Shaping a nanobody against an Arm DNA-binding domain

The target is an Arm DNA-binding domain-containing protein from Enterobacterales, and the sequence used here may be just one domain of it. The site spans a few strands, the face of a helix and neighbouring loops.

Target sequence: MTQYRQQNNKNDGITQRNTDVLTDKKLKSLKPEGKLYKLSDRDGLYVAVSKTGVISFRYDYRFNRCRDTITFGRYSDDGITLAEARNLLLEAKKLLNSGVSPASS

The binder is a nanobody with three binding loops, CDR1, CDR2 and CDR3.

Starting sequence: QVQLVESGGGLVQAGGSLRLSCGASGTIANFITMGWYRQASGKQRELVASIILGVLTKYADSVKGRFTISRDNAKNTVYLQMNSLKPEDTAVYYCKAIAQGRSINYDYWGQGTQVTVSS

Predicted structure:
């Protein structure tokens, strides 16, 4: 899933297997890389890994012609799990579908 | 400018109940997370309960089954129902809210309310 997609993750012209989604094992293996980098999960959820190794769950969206990013929490700092982040993404999408920005619910 | 206002603290006998409330005053803010922390004398502040996007609740193990967090999104108000209180629950309870910014989230804290549980 690319960072800017608002729909389900898919890879045009190439069948993509579920092994491209994040797992707890993968998240625990992530290391700082000198600058912020991002890894996609599914349905537009991604993680951002900071220069110091902080892992945060994020979702990029558009609302009223503005681009915005919601940060659901951190993998270790905010104490949310991968499963919890995926559930929060679904709730954020419900808010968007109802015409409400997730940041203002 | 946002200000969090707590209410509902006080003195209660062990086994009793209290309900804490925390409302936001001032300009409306887009709170993603609201929750309660507590700090007992001589200890570090610890998470008690939080609610994210109004749906995901998390609790400290020591309060699970006794405390319930809830949120009224229309009023930007968070509640903590505290049942079966124990002397160990004695602390200053702080409301926390997290608002979504463009690049970072903003943390807001209330002034705290004392909860004292007598044996």
């Amino acid at each position: 899933m690319t960072q800017y997609r608002q729909q389900n993750n898919k890879n045009d012209g190439i069948t993509q297997r579920n092994t491209d989604v994040l797992t707890d094992k993968k998240l625990k293996s992530l290391k700082p890389e000198g600058k912020l980098y991002k890894l996609s999960d599914r349905d537009g959820l991604y993680v951002a890994v900071s220069k110091t190794g902080v892992i945060s769950f994020r979702y990029d969206y558009r609302f009223n012609r503005c681009r915005d990013t919601i940060t659901f929490g951190r993998y270790s700092d905010d104490g949310i799990t991968l499963a919890e982040a995926r559930n929060l993404l679904l709730e954020a999408k419900k808010l968007l579908n109802s015409g409400v920005s997730p940041a203002s619910s | 400018q946002v200000q969090l206002v707590e209410s509902g603290g006080g003195l209660v006998q062990a086994g009793g109940s209290l309900r804490l409330s925390c409302g936001a005053s001032g300009t409306i803010a887009n709170f993603i997370t609201m929750g309660w922390y507590r700090q007992a004398s001589g200890k570090q502040r610890e998470l008690v309960a939080s609610i994210i996007l109004g749906v995901l609740t998390k609790y400290a193990d020591s309060v699970k089954g006794r405390f319930t967090i809830s949120r009224d999104n229309a009023k930007n108000t968070v509640y903590l129902q505290m049942n079966s209180l124990k002397p160990e629950d004695t602390a200053v309870y702080y409301c926390k809210a997290i608002a979504q910014g463009r690049s970072i989230n903003y943390d807001y804290w209330g002034q705290g309310t004392q909860v004292t549980v007598s044996s």

All structures and binding effects described here come from computation, not from experiments. Numbering runs sequentially along each chain rather than following an antibody scheme. Substitutions are always in the binder, and the residues they contact are the target's. Each candidate is built from and compared with the reference, the best design so far.

1. Q: What happens with F31→T in CDR1 and L53→F in CDR2? F31 has no steady contact, while L53 rests against the target's F72 and L88. A: Predicted affinity decreases, and the model cannot place the candidate reliably. A rigid ring may fit this hydrophobic patch less well than leucine, though losing F31 could also alter CDR1.

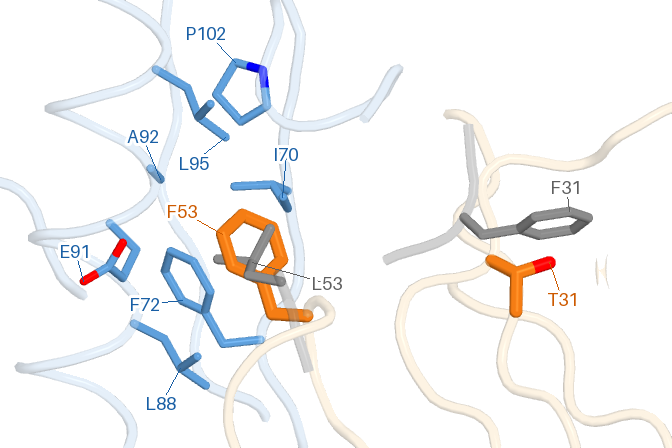
L53→F and F31→T near target F72, L88 and L95, with old side chains gray, new ones orange and target residues blue. Each close-up shows one of several predicted models, with close polar atoms joined by dashes; the discussion ignores those that don't recur across predictions.

2. Q: How does CDR2 respond to I52→Y and L53→I? I52 touches the target's L88, and L53 touches both L88 and F72. A: The candidate is expected to be a much weaker binder, with no dependable binding position. Tyrosine adds bulk and isoleucine branches closer to the backbone than leucine, so either could upset a close fit.

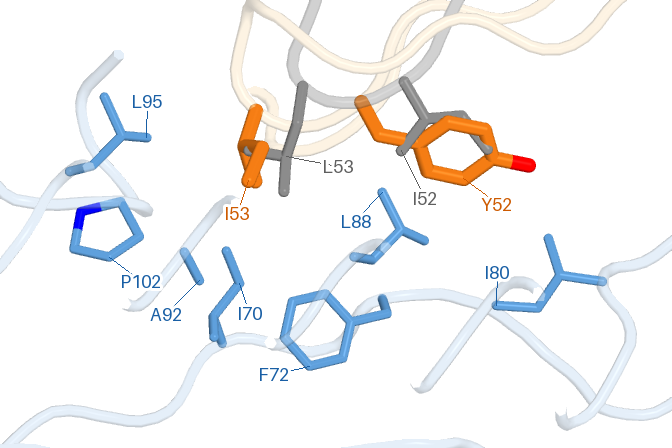
L53→I and I52→Y, with target F72, I80 and L88.

3. Q: What about N30→P in CDR1 with I52→L in CDR2? N30 lies against the target's A103 and S104 and hydrogen-bonds to the A103 backbone, while I52 meets L88. A: The pair is predicted to destabilize the complex severely, leaving its arrangement uncertain. Proline cannot donate a hydrogen bond and constrains the loop, a plausible cause, although the reshaped side chain at 52 may contribute.

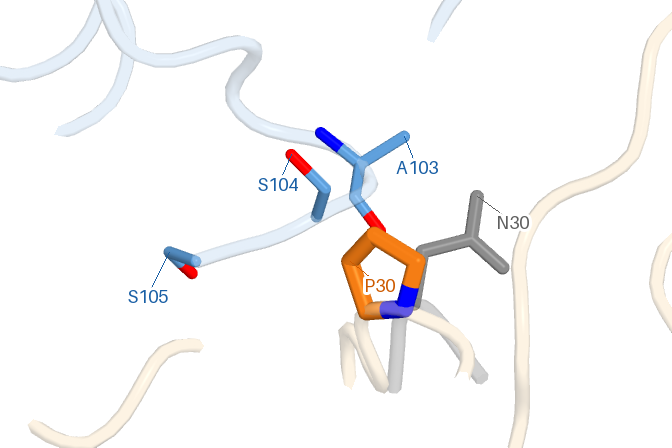
N30→P, laid onto the reference pose, beside target A103, S104 and S105.

4. Q: What do Q100→N and G101→R do in CDR3? Q100 hydrogen-bonds to the backbone of target T69 and T71 and touches I70 and A103; G101 has no lasting partner. A: Predicted affinity increases, and this candidate becomes the reference. N100 keeps the T71 backbone bond and sits against I70 and T71, while R101 finds no steady contact. The binder's I32 now reaches F72, and its S103 reaches T69. A shorter amide may seat the loop better, or replacing glycine may stiffen it.

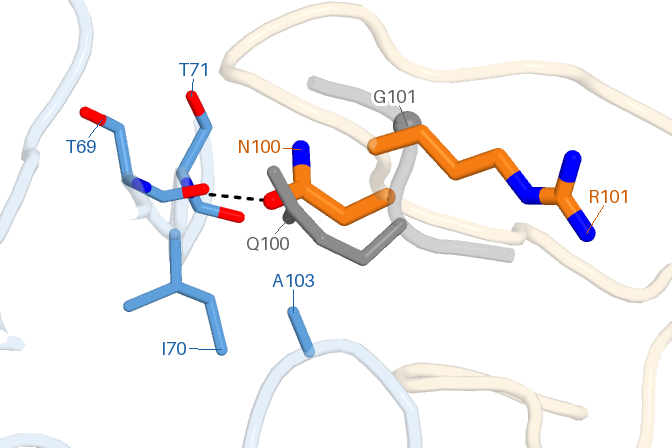
Q100→N and G101→R, with target T69, I70, T71 and A103.

5. Q: Next come N100→G and R102→K, both in CDR3. N100 contacts the target's I70 and T71, and R102 only grazes D68 and T69. What changes? A: Predicted affinity stays about level, so the reference stands. G100 forms a backbone-to-backbone hydrogen bond with target S104, K102 brushes D68, and the binder's I32 loses F72. The new bond may offset the lost contacts, suggesting that asparagine is not essential here.

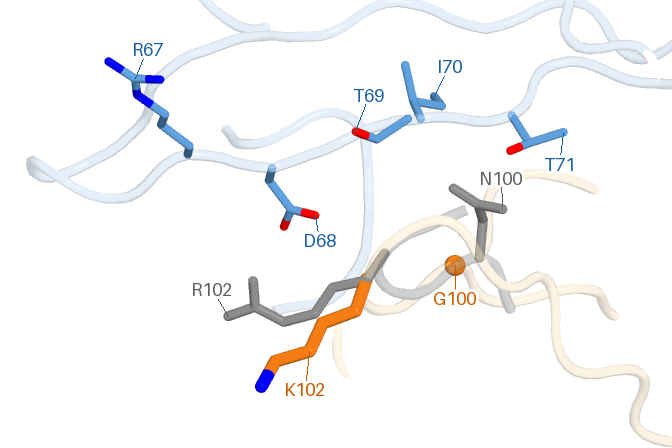
N100→G and R102→K, with target D68, T69, I70 and T71.

6. Q: What follows from N30→Q in CDR1 and L56→A in CDR2? N30 now leans on the target's S104, and L56 covers E84 and L88. A: The candidate is predicted to bind far worse, and no trustworthy pose emerges. Alanine probably leaves part of the helix uncovered, and the longer glutamine may fit poorly beside the target loop.

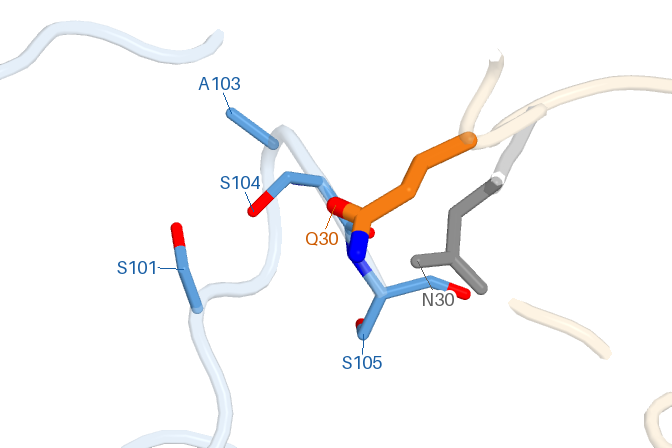
N30→Q, laid onto the reference pose, near target A103, S104 and S105.

7. Q: How do the CDR2 substitutions L53→G and V55→L fare? L53 nestles among the target's F72, L88 and A92, and V55 touches E91. A: They are expected to reduce affinity sharply, and the model settles on no clear complex. Glycine removes a whole hydrophobic side chain and loosens the loop, which a larger residue at 55 is unlikely to make up for.

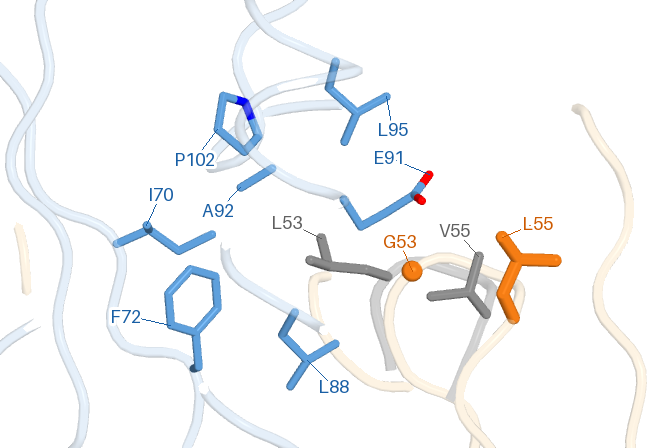
L53→G and V55→L, laid onto the reference pose, with target F72, L88, E91 and A92.

8. Q: What if CDR2 takes L53→Y and K58→H? L53 contacts the target's F72, L88 and A92, while K58 forms a salt bridge with E84. A: Predicted affinity decreases steeply, with the binder's placement left in doubt. Histidine is shorter than lysine and mostly uncharged, so it probably cannot keep the bridge. Tyrosine may also crowd the hydrophobic patch.

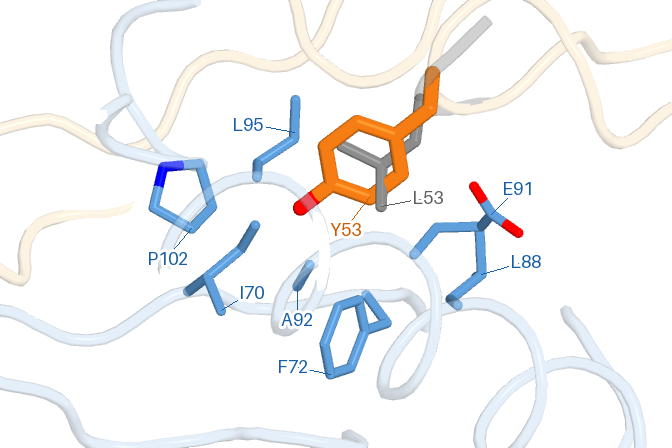
L53→Y among target F72, L88, A92 and L95.

9. Q: What do two histidines do, L56→H in CDR2 and N100→H in CDR3? L56 lies over the target's E84 and L88; N100 touches I70 and bonds to the T71 backbone. A: This is expected to be a far weaker binder, again without a reliable pose. A polar ring is probably a poor partner for L88. Position 100 has accepted glycine, but may have trouble with something bulky and rigid.

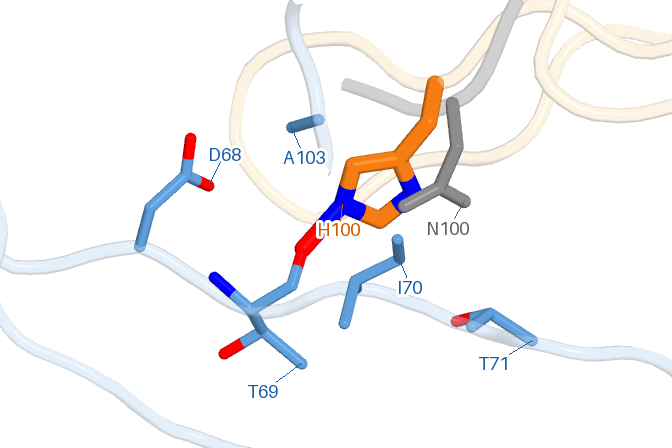
N100→H beside target T69, I70 and T71.

10. Q: What is the effect of A29→L in CDR1 and N105→E in CDR3? A29 makes no steady contact, and N105 only skims the target's T71. A: The pair is expected to enhance affinity, giving a new reference. E105 forms salt bridges with target R58 and R74 and hydrogen bonds with S56 and T71, whereas L29 has no steady partner. The binder's N30 and I32 gain contact with A103, and its T33 bonds to the F72 backbone. Some packing against T69, I70 and F72 is lost. A carboxylate meeting two arginines is the likeliest explanation, although it is not tested alone.

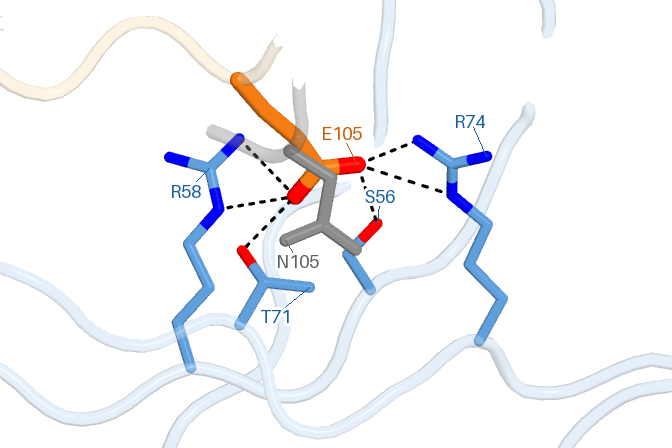
N105→E, with the old binder laid onto the new pose, among target S56, R58, T71 and R74.

11. Q: How about N30→I in CDR1 and D107→N in CDR3? N30 bonds to the target's A103 backbone and lies along A103 to S105, while D107 forms a salt bridge with R74. A: Predicted affinity decreases greatly. I30 makes only glancing contact with A103 and S104, and N107 has no steady partner. The binder's T33 and I52 also lose F72, and its I98 loses T71. Removing two polar anchors together probably loosens the wider interface.

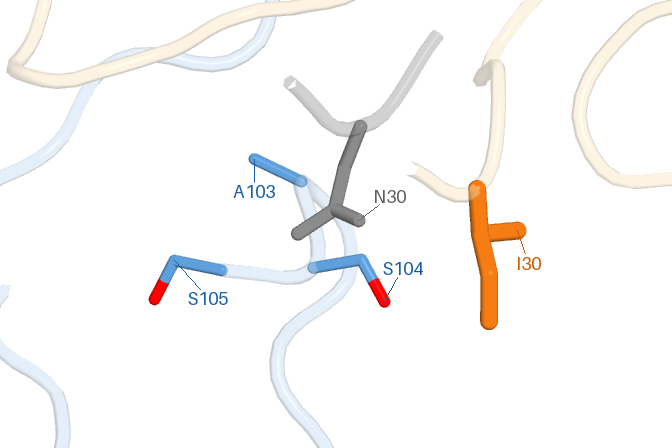
N30→I next to target A103, S104 and S105.

12. Q: What comes of I98→T and N100→Q in CDR3? I98 rests on the target's T71 and R74, while N100 touches T69 and bonds to both the backbone and side chain of T71. A: The candidate is predicted to bind worse. The pose shifts, T98 has no steady contact, and Q100 keeps the T71 backbone bond while gaining one to S104. The binder's N30 and K58 gain hydrogen bonds too, but its T33 loses the one to F72. The added bonds apparently do not compensate for the lost packing and altered fit.

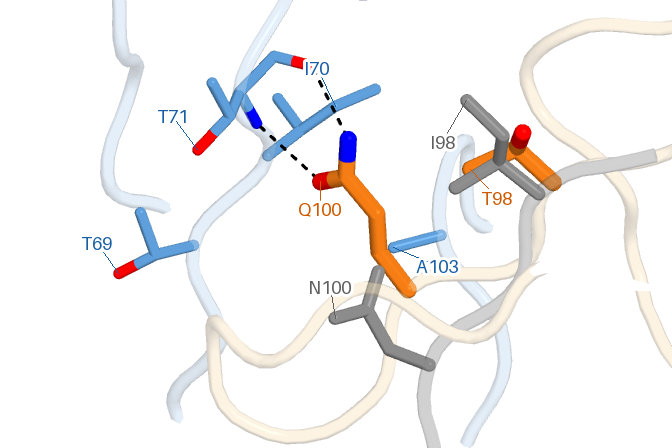
N100→Q and I98→T, with the old binder laid onto the new pose, near target T69, I70 and T71.

13. Q: What happens on making I32→L in CDR1 and N100→D in CDR3? I32 touches the target's I70, P102 and A103, and N100 hydrogen-bonds to T71. A: The substitutions are predicted to destabilize the complex greatly. L32 retains only I70, and D100 only its bond to the T71 backbone. The binder's T33 and I52 lose F72, despite new bonds elsewhere to S104 and G79. Leucine may fill the space less well, and aspartate puts a charge where it has no evident counterpart.

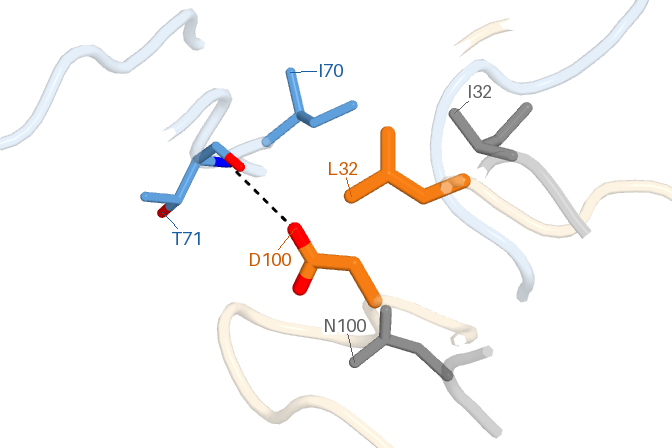
N100→D and I32→L, with the old binder laid onto the new pose, beside target I70 and T71.

14. Q: How does CDR2 take L53→I with K58→D? L53 now meets the target's L88, E91, A92 and L95, while K58 touches G79 and pairs with E84. A: Predicted affinity decreases drastically, and no convincing arrangement is found. Aspartate would turn attraction to E84 into repulsion. Isoleucine at 53 also appears in candidate 2, so its shape may share the blame.

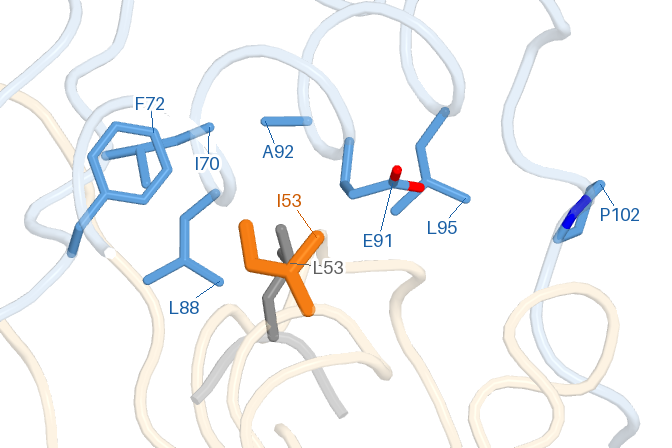
L53→I, with target L88, E91, A92 and L95.

15. Q: What do two tryptophans bring, L53→W in CDR2 and I98→W in CDR3? L53 sits on the target helix, and I98 on T71 and R74. A: The result is expected to be a much weaker binder. In a shifted pose, W53 lies along target I70 to F72 and bonds to the backbone there, while W98 touches G73 and R74. The binder's Y37 and S50 gain bonds to D78, but its N30 loses A103 and S104, and its I32 loses I70. The large rings seem to force a different, less favorable fit.

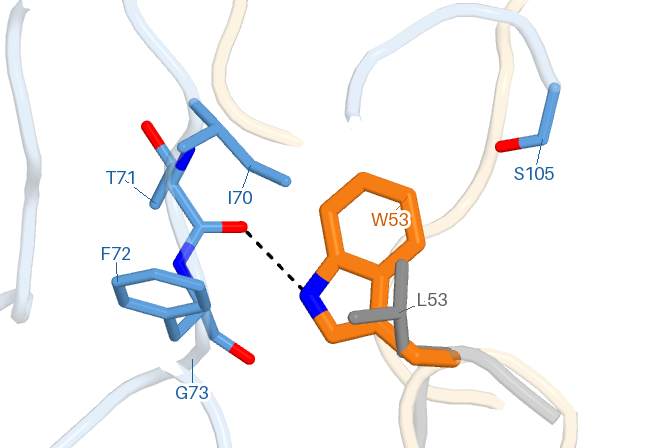
L53→W, with the old binder laid onto the new pose, near target I70, T71 and F72.

16. Q: What if the CDR3 acids trade places, E105→D and D107→E? E105 engages the target's S56, R58, T71 and R74, and D107 pairs with R74. A: The swap is expected to reduce affinity substantially. E107 still bridges to R74, but D105 holds only T71, and the binder's T33 and I52 lose F72. Net charge is unchanged, so reach probably matters: aspartate appears too short to meet the arginines from position 105.

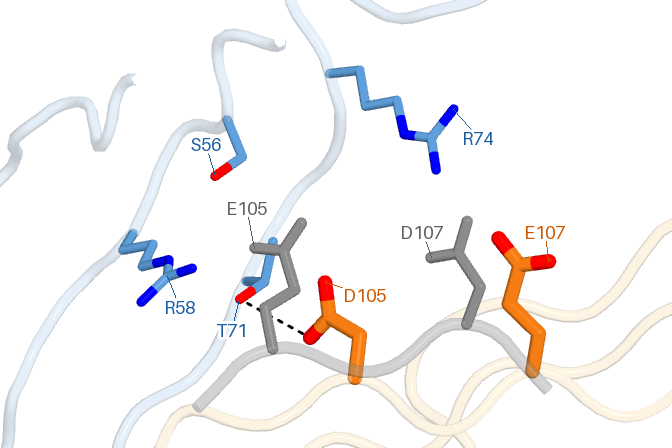
E105→D and D107→E, with target S56, R58, T71 and R74.

The best design overall is candidate 10, carrying A29→L, Q100→N, G101→R and N105→E. It is predicted to bind far better than the starting nanobody, with moderate confidence in the modelled interface.

Final sequence: QVQLVESGGGLVQAGGSLRLSCGASGTILNFITMGWYRQASGKQRELVASIILGVLTKYADSVKGRFTISRDNAKNTVYLQMNSLKPEDTAVYYCKAIANRRSIEYDYWGQGTQVTVSS

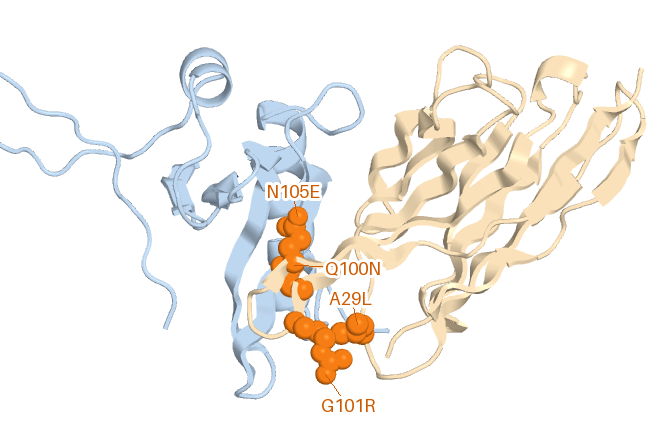
The final complex, with the target pale blue, the binder pale orange and side chains that differ from the start as orange spheres.

What does this target want from a binder? Since substitutions come in pairs, single-position preferences remain inferences. Against the target's F72 and the helix around L88, the predictions favor aliphatic side chains at binder positions 52, 53 and 56, along with a lysine at 58 to meet E84. Against the strands, they favor a long acid at 105 for R58 and R74, another acid at 107 for R74, and isoleucine at 98 over T71. Position 100 appears to suit a small, neutral residue, either asparagine or glycine. In CDR1, N30 and I32 hold the target loop around A103, while T33 bonds to the strand backbone.

The predictions argue against aromatic rings at 52 and 53, trimming the leucines at 53 and 56, replacing N30, removing or reversing the paired charges, and shortening E105. Even swaps between leucine and isoleucine accompany large predicted losses, so shape appears to matter here as much as chemical class.